# Fitting a nanobody to a helix-turn-helix regulator

The target is a helix-turn-helix transcriptional regulator from Bacilli, possibly one domain of it: MRTWMKELRISKGLTQEKVAESAGIKRPYYAMIESGDRNPSVNVAKLIADKLDFNWTIFFDKECNEKTHSEEVI

The starting binder is a 120-residue nanobody (VHH): EVQLLESGGGEVQPGGSLRLSCAASGFTVSDYVMSWYRQAPGKQREWVSVILRSGFISYAESVKGRFTISRDNAKNTLYLQMSSLRAEDTAVYYCAKSDYEDDDNNELYWGQGTLVTVKP

Folding the sequences together gives this model.
């Protein structure tokens, strides 16, 4: 599960529907990305990252999310 | 019971610095998603920065490189270090606590706000 992604979204007061709309995708697809069941395409990843203010490459870093590389070692 | 008390606001010259504090009571700041918002006169409240429970940090593009969010768990306090302040940073700044468990409509608990004025 991409808990960090959900936490970013709720801190901004955004619904899954609103973020999905910004990325040009359907809410069920966004929900699968947020849950970790699906990875986005590069273009979708960039649109989500722009809306939620994180580095889109977190979706494609091997074996870890951006939170492992960007915020803390532990 | 939950209280958020912002402080550290004031008047400052452009290019100046301020550190805002948010003393929390009734909960432990590291157990929650903590964020800063601001509201300029006549505008909607705007997200500024967040620190996640894991310690992951993010900033709005307009403040990236100039503002630093942090927390001090021993003092149960959230901070916003502001540098290179500009006139557009003038606003009331609010500390906010997010409830992680609400998927549909998360509840944000707000402090009273602290005014930051950047004057030429």
């Amino acid at each position: 599960m991409r808990t960090w992604m959900k936490e970013l979204r709720i801190s901004k007061g955004l619904t899954q529907e609103k973020v999905a709309e910004s990325a040009g995708i359907k809410r069920p697809y966004y929900a699968m990305i947020e849950s970790g069941d699906r990875n986005p395409s590069v273009n979708v990843a960039k649109l989500i990252a722009d809306k939620l203010d994180f580095n889109w490459t977190i979706f494609f870093d091997k074996e870890c999310n951006e939170k492992t590389h960007s915020e803390e070692v532990i | 019971e939950v209280q958020l008390l912002e402080s550290g606001g004031g008047e400052v010259q452009p290019g100046g610095s301020l550190r805002l504090s948010c003393a929390a009571s009734g909960f432990t700041v590291s157990d929650y998603v903590m964020s800063w918002y601001r509201q300029a006169p006549g505008k909607q409240r705007e997200w500024v920065s967040v620190i996640l429970r894991s310690g992951f940090i993010s900033y709005a593009e307009s403040v990236k490189g100039r503002f630093t969010i942090s927390r001090d768990n021993a003092k149960n306090t959230l901070y916003l270090q502001m540098s290179s302040l500009r006139a557009e940073d003038t606003a009331v700044y609010y500390c906010a606590k997010s409830d992680y468990e609400d998927d549909d409509n998360n509840e944000l608990y707000w402090g009273q706000g602290t005014l930051v004025t950047v004057k030429p």

Residues are numbered sequentially along each chain, not by an antibody convention. Every structure and binding effect described here is predicted by computation, not measured.

The site centers on the target helix carrying W4, K6, E7, L8, I10, S11 and K12, together with loop residue D53. In the starting design, binder R53 forms a salt bridge with target E7, and binder D103 forms another with target K6. Binder V33, W47, V50, L52 and Y100 rest against the helix. Binder Y37 and W47 hydrogen-bond to target S11, and binder S58 to the backbone of target D53.

Each step makes one or more replacements in the current lead, the best design so far, and is compared with it.

## 1. R53Y

What happens when R53Y puts an aromatic ring in the binder's CDR2 loop? The modelled interaction gets weaker. Arginine pairs with the negative charge of target E7, which neutral tyrosine cannot do. The variant has no reliable pose, so the missing salt bridge is only a likely explanation.

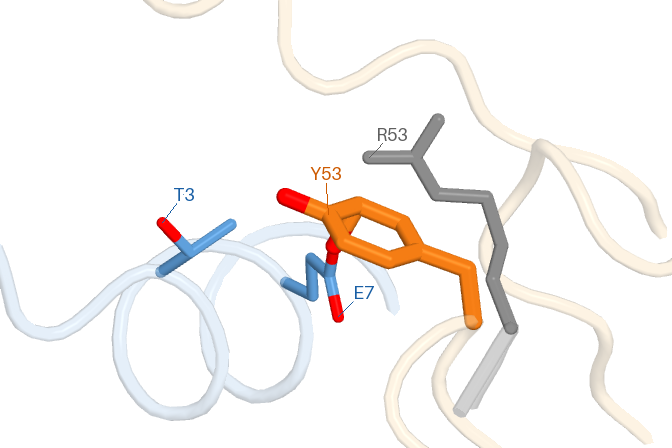
R53Y beside target T3 and E7, with the old side chain gray, the new one orange and target residues blue. Dashes in these pictures mark polar contacts in a single prediction; the text counts only contacts that most of the models share.

## 2. V50F

How does V50F, a larger hydrophobic residue in CDR2, fare? It gives a predicted loss. Valine sits against target S11, whereas the phenylalanine variant cannot be placed with confidence. The ring may need more room than the helix leaves.

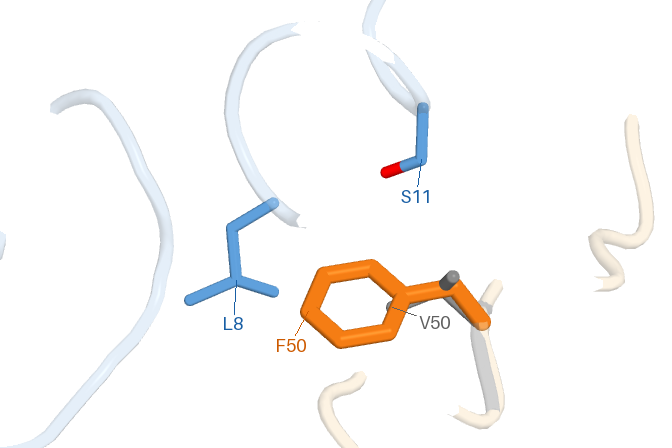
V50F laid onto the earlier design's pose, with target L8 and S11.

## 3. G55R

Does adding a positive charge through G55R matter? The modelled interaction is essentially unchanged. Neither glycine nor arginine keeps a contact with the target, so the charge apparently finds no partner. The starting design remains the current lead.

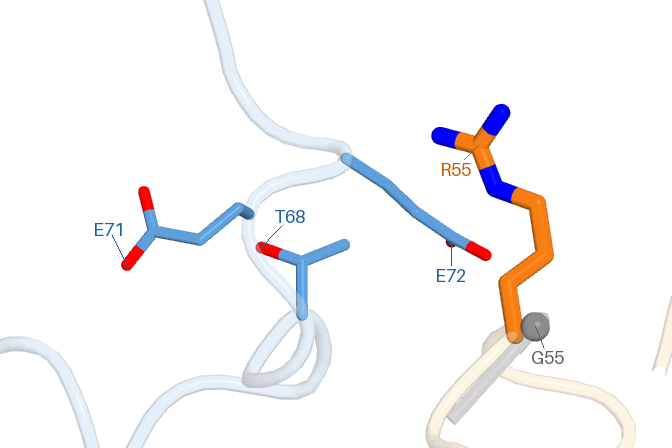
G55R with target T68, E71 and E72.

## 4. F56H

What follows when F56H exchanges one ring for another? The replacement is computed to be unfavorable. Phenylalanine only grazes target L8 and F54, and the histidine variant's placement is uncertain. The position may prefer a nonpolar side chain, though such light contacts explain little.

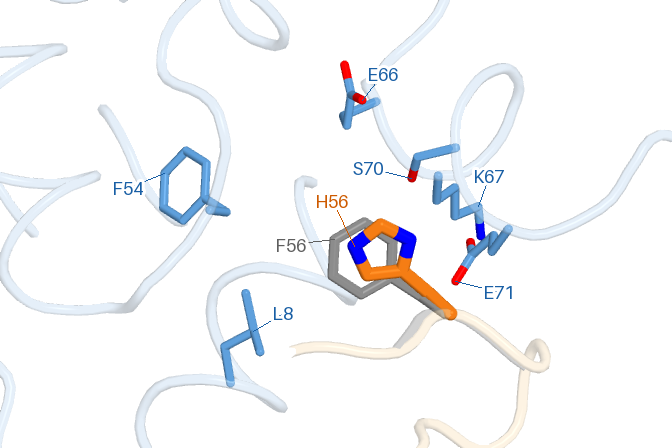
F56H laid onto the earlier design's pose, with target residues including L8 and F54.

## 5. Y100E

What does Y100E, an acid in CDR3, do? The modelled interface deteriorates. Tyrosine lies against target I10, and no dependable pose emerges with glutamate. A charged group is probably a poor substitute for a broad ring over this hydrophobic side chain.

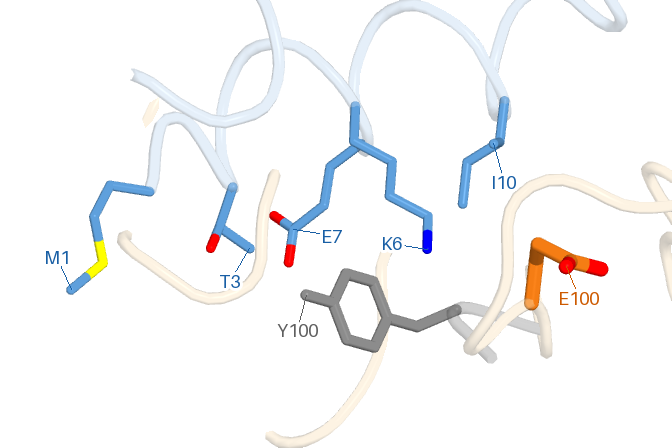
Y100E with target M1, T3, K6, E7 and I10.

## 6. S98L/N106L

How do the two CDR3 leucines of S98L/N106L affect the design? Together they bring a predicted loss. Binder S98 lightly contacts target I10 and S11, while binder N106 brushes target I10 and G13. Leucine could suit I10 in principle, but the variant's pose is unresolved, and neither replacement can be blamed alone.

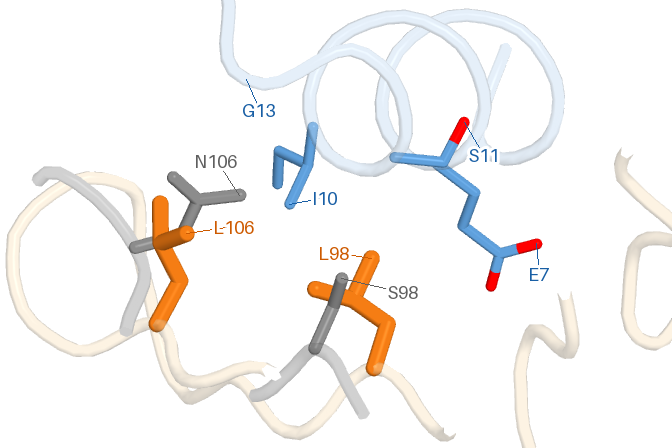
S98L/N106L with target E7, I10, S11 and G13.

## 7. V50Q/S58Y

What if V50Q/S58Y enlarges two CDR2 side chains at once? The modelled interaction weakens. In the current lead, binder V50 meets target S11 and binder S58 hydrogen-bonds to the backbone of target D53. Extra bulk could disturb either contact, but there is no trustworthy new pose to show which.

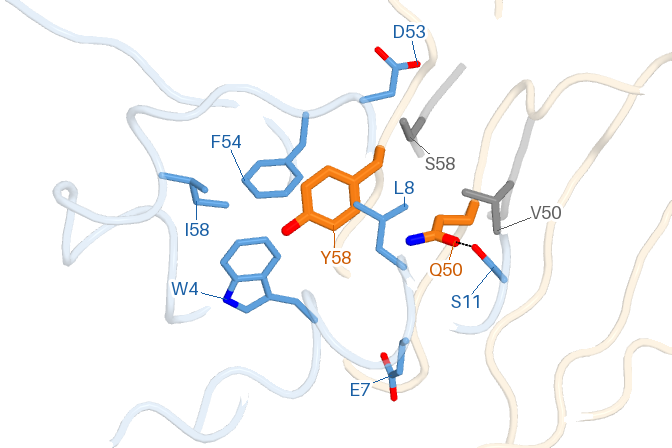
V50Q/S58Y with target residues including L8, S11, D53 and F54.

## 8. D102A

What comes of trimming a CDR3 aspartate with D102A? The modelled interface improves, and this variant becomes the current lead. Aspartate has no lasting target contact, while alanine just reaches target K6 and I10.

So light a touch hardly explains the result. Removing one charge from the acidic run of binder E101 to D104 may ease repulsion within the loop, or make it less costly to lie near target I10.

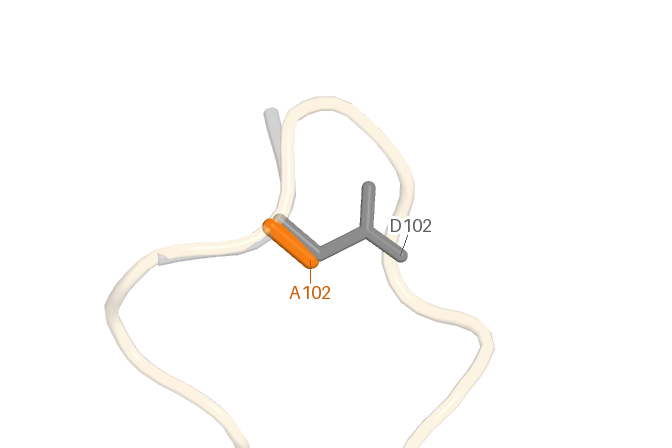
D102A, with no target residue close enough to be drawn.

## 9. R53E

How does the interface respond to the charge reversal R53E? The predicted loss is large, and the variant has no well-defined pose. Glutamate cannot keep arginine's salt bridge to target E7 and may repel that residue. This fits step 1: removing the positive charge appears costly, and reversing it more so.

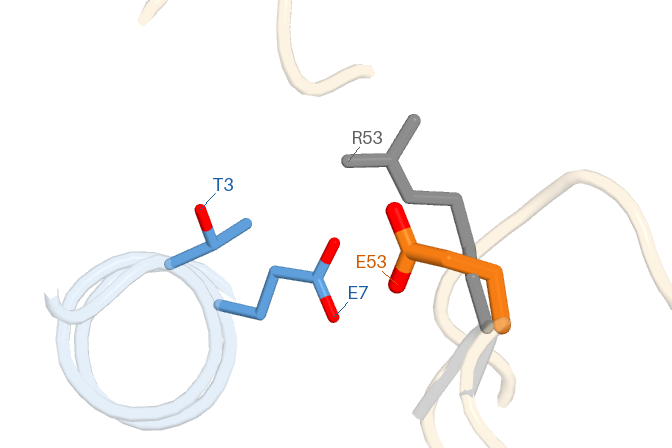
R53E laid onto the earlier design's pose, with target T3 and E7.

## 10. N106F/L108I

What does N106F/L108I do toward the end of CDR3? The modelled interaction gets much stronger, and both replacements join D102A in the current lead. Neither old residue holds a steady target contact in the preceding lead. Now F106 packs against target I10, G13 and L14, while I108 skims target I10, S11 and G13.

Elsewhere, binder R53 adds packing on target E7, and binder Y100 gains packing on target K6 and a hydrogen bond to E7. Because glycine has no side chain, target G13 plausibly leaves room for a flat ring at the helix end. The contacts point toward F106, but neither replacement is tested alone.

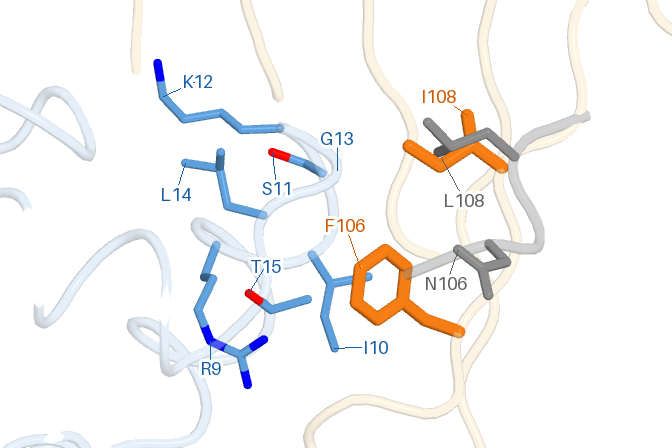
N106F/L108I, with the old binder laid onto the new pose, beside target R9 through T15.

## 11. L52H/S98T

Where does L52H/S98T, which alters both CDR2 and CDR3, take the design? The modelled interface deteriorates sharply. Binder H52 keeps leucine's contacts with target W4 and E7 and adds L8. Binder T98 presses on target I10, where serine only brushes I10 and S11.

New backbone hydrogen bonds link binder R53 to target E7, and binder E101 and A102 to target K6. However, binder S58 loses its bond to target D53, and binder D103 loses both its salt bridge to target K6 and its backbone bond to R9. These losses, or the cost of burying a polar histidine, may outweigh the additions.

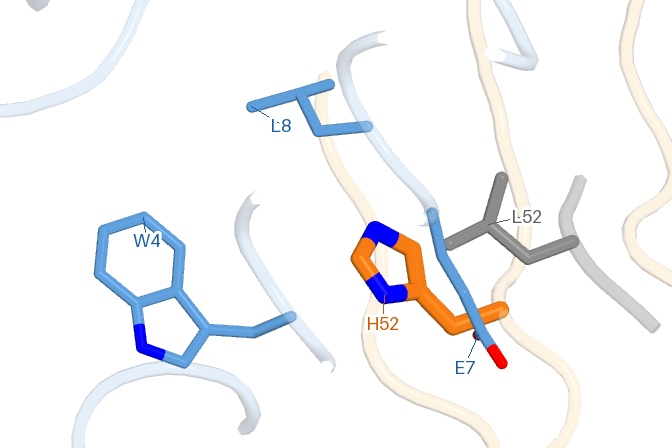
L52H with target W4, E7 and L8.

## 12. Y59H/S98L

What is the effect of combining Y59H/S98L? The pair is computed to be strongly unfavorable. Binder Y59 has marginal contact with target D53, as binder S98 does with target I10 and S11, and the new residues cannot be located reliably. Every variant that enlarges position 98 has fared worse, which suggests limited space, although each also carries another replacement.

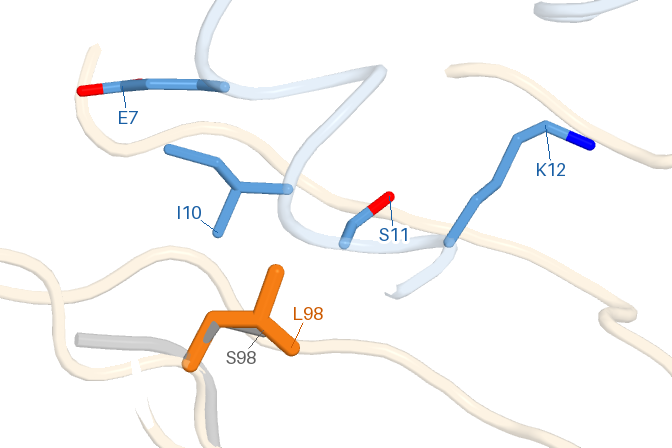
S98L laid onto the earlier design's pose, with target E7, I10, S11 and K12.

## 13. V50Y/Y59A

What if V50Y/Y59A adds one tyrosine to CDR2 and removes another? The modelled interaction gets much weaker. Valine's fit against target S11 and the old tyrosine's faint contact with target D53 give way to an uncertain pose. Crowding at binder position 50 would agree with steps 2 and 7, though Y59A may contribute.

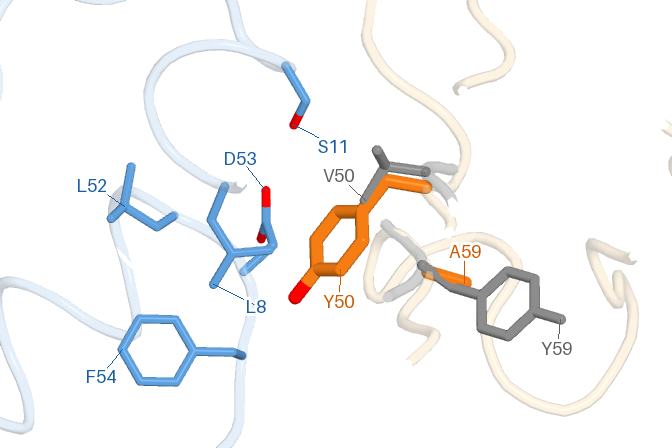
V50Y/Y59A with target L8, S11, L52, D53 and F54.

## 14. S35D

How does S35D in CDR1 turn out? It produces a large predicted loss. Serine sits just within reach of target S11, and the aspartate variant finds no convincing pose. A charge here may be cut off from water without a compensating partner, so even a lightly contacting position can be restrictive.

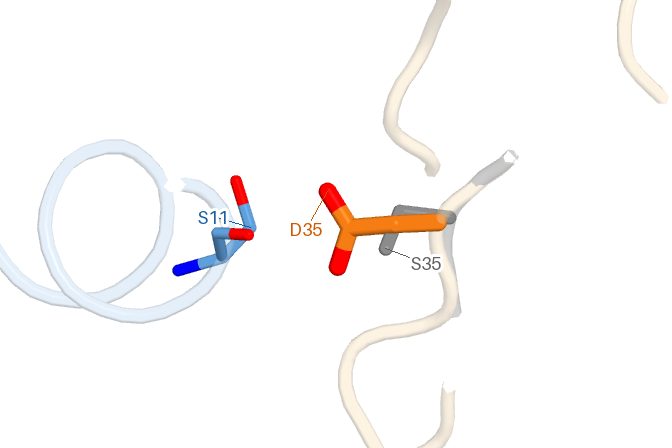
S35D laid onto the earlier design's pose, with target S11.

## 15. Y59R

What happens when Y59R places a positive charge near target D53? The modelled interface is about as good as before, and the replacement is not kept. Arginine, like tyrosine, only grazes D53 and forms no salt bridge. Nearby opposite charges do not necessarily pair.

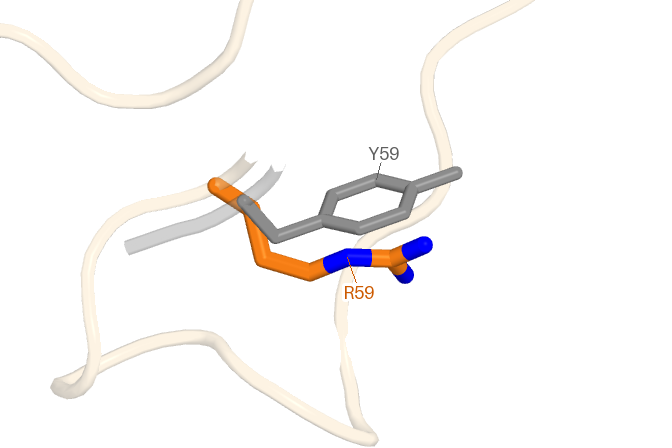
Y59R, with no target residue near enough to be drawn.

## 16. F56M

How does the flexible side chain introduced by F56M compare with the ring? It gives a predicted gain and enters the current lead. Phenylalanine makes only glancing contact with target L8 and I58, whereas methionine nestles against target W4, H69 and I74.

Neighboring binder I57 gains a backbone-to-backbone hydrogen bond with target E72 and packs against V73, while binder R53 adds a backbone hydrogen bond to target E7. Methionine is nonpolar, unlike the histidine of step 4, and more adaptable than either ring. It may therefore let the target's C-terminal tail settle along CDR2.

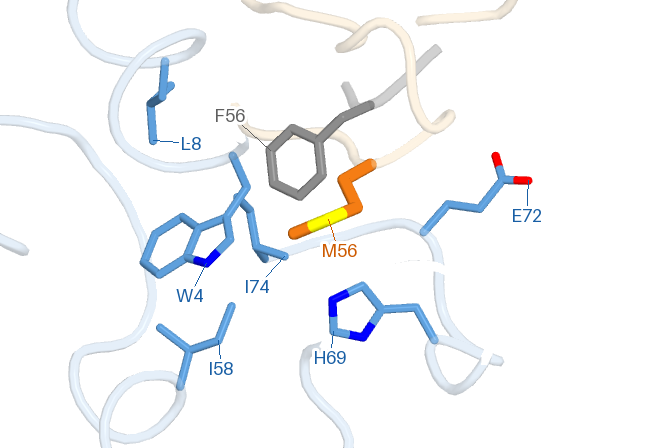
F56M with target W4, L8, I58, H69, E72 and I74.

## 17. S58R

What does lengthening a nearby side chain with S58R bring? The replacement is computed to be unfavorable. Arginine lies against target L8 and F54 but gives up serine's hydrogen bond to the backbone of target D53. Binder M56 also loses target I74, and binder I57 loses target E72 and V73, suggesting that the long side chain displaces the tail.

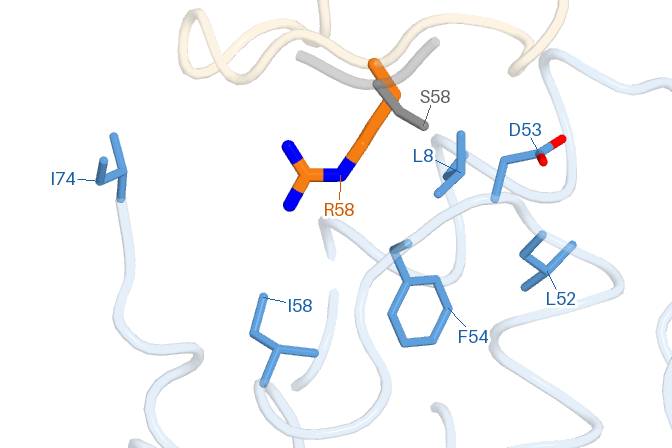
S58R with target L8, L52, D53, F54, I58 and I74.

## The resulting design and what the target favors

The best design is the lead from step 16, carrying F56M/D102A/N106F/L108I. Its modelled interaction is much stronger than that of the start, and its interface is predicted with confidence.

Its sequence is: EVQLLESGGGEVQPGGSLRLSCAASGFTVSDYVMSWYRQAPGKQREWVSVILRSGMISYAESVKGRFTISRDNAKNTLYLQMSSLRAEDTAVYYCAKSDYEADDNFEIYWGQGTLVTVKP

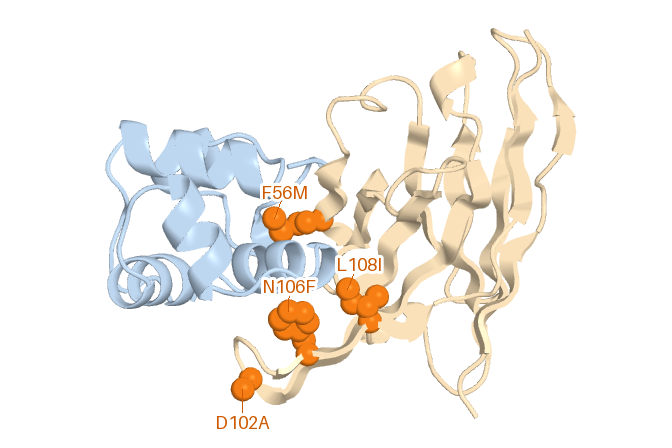
The whole final complex, with the target pale blue, the binder pale orange and side chains that differ from the start as orange spheres.

The predictions favor a binder that covers the target helix with nonpolar side chains and matches its charges. Binder R53 supplies the positive partner for target E7, while acidic D103 and D104 pair with target K6 and R9. Aromatic Y100 and F106 cover target I10, with F106 extending over G13 and L14. Binder V33 and L52 pack on the helix, and framework Y37 and W47 hydrogen-bond to target S11.

Beside the target's tail, the models favor a flexible hydrophobic residue at binder position 56, backbone pairing through I57, and a small hydrogen-bonding serine at 58. In CDR3, they prefer alanine to aspartate at 102.

Arginine at binder position 55 or 59 offers no predicted benefit. The predictions argue against removing the positive charge at 53, putting histidine at 56, introducing acids at 35 or 100, and adding bulk at 50, 58 or, less certainly, 98.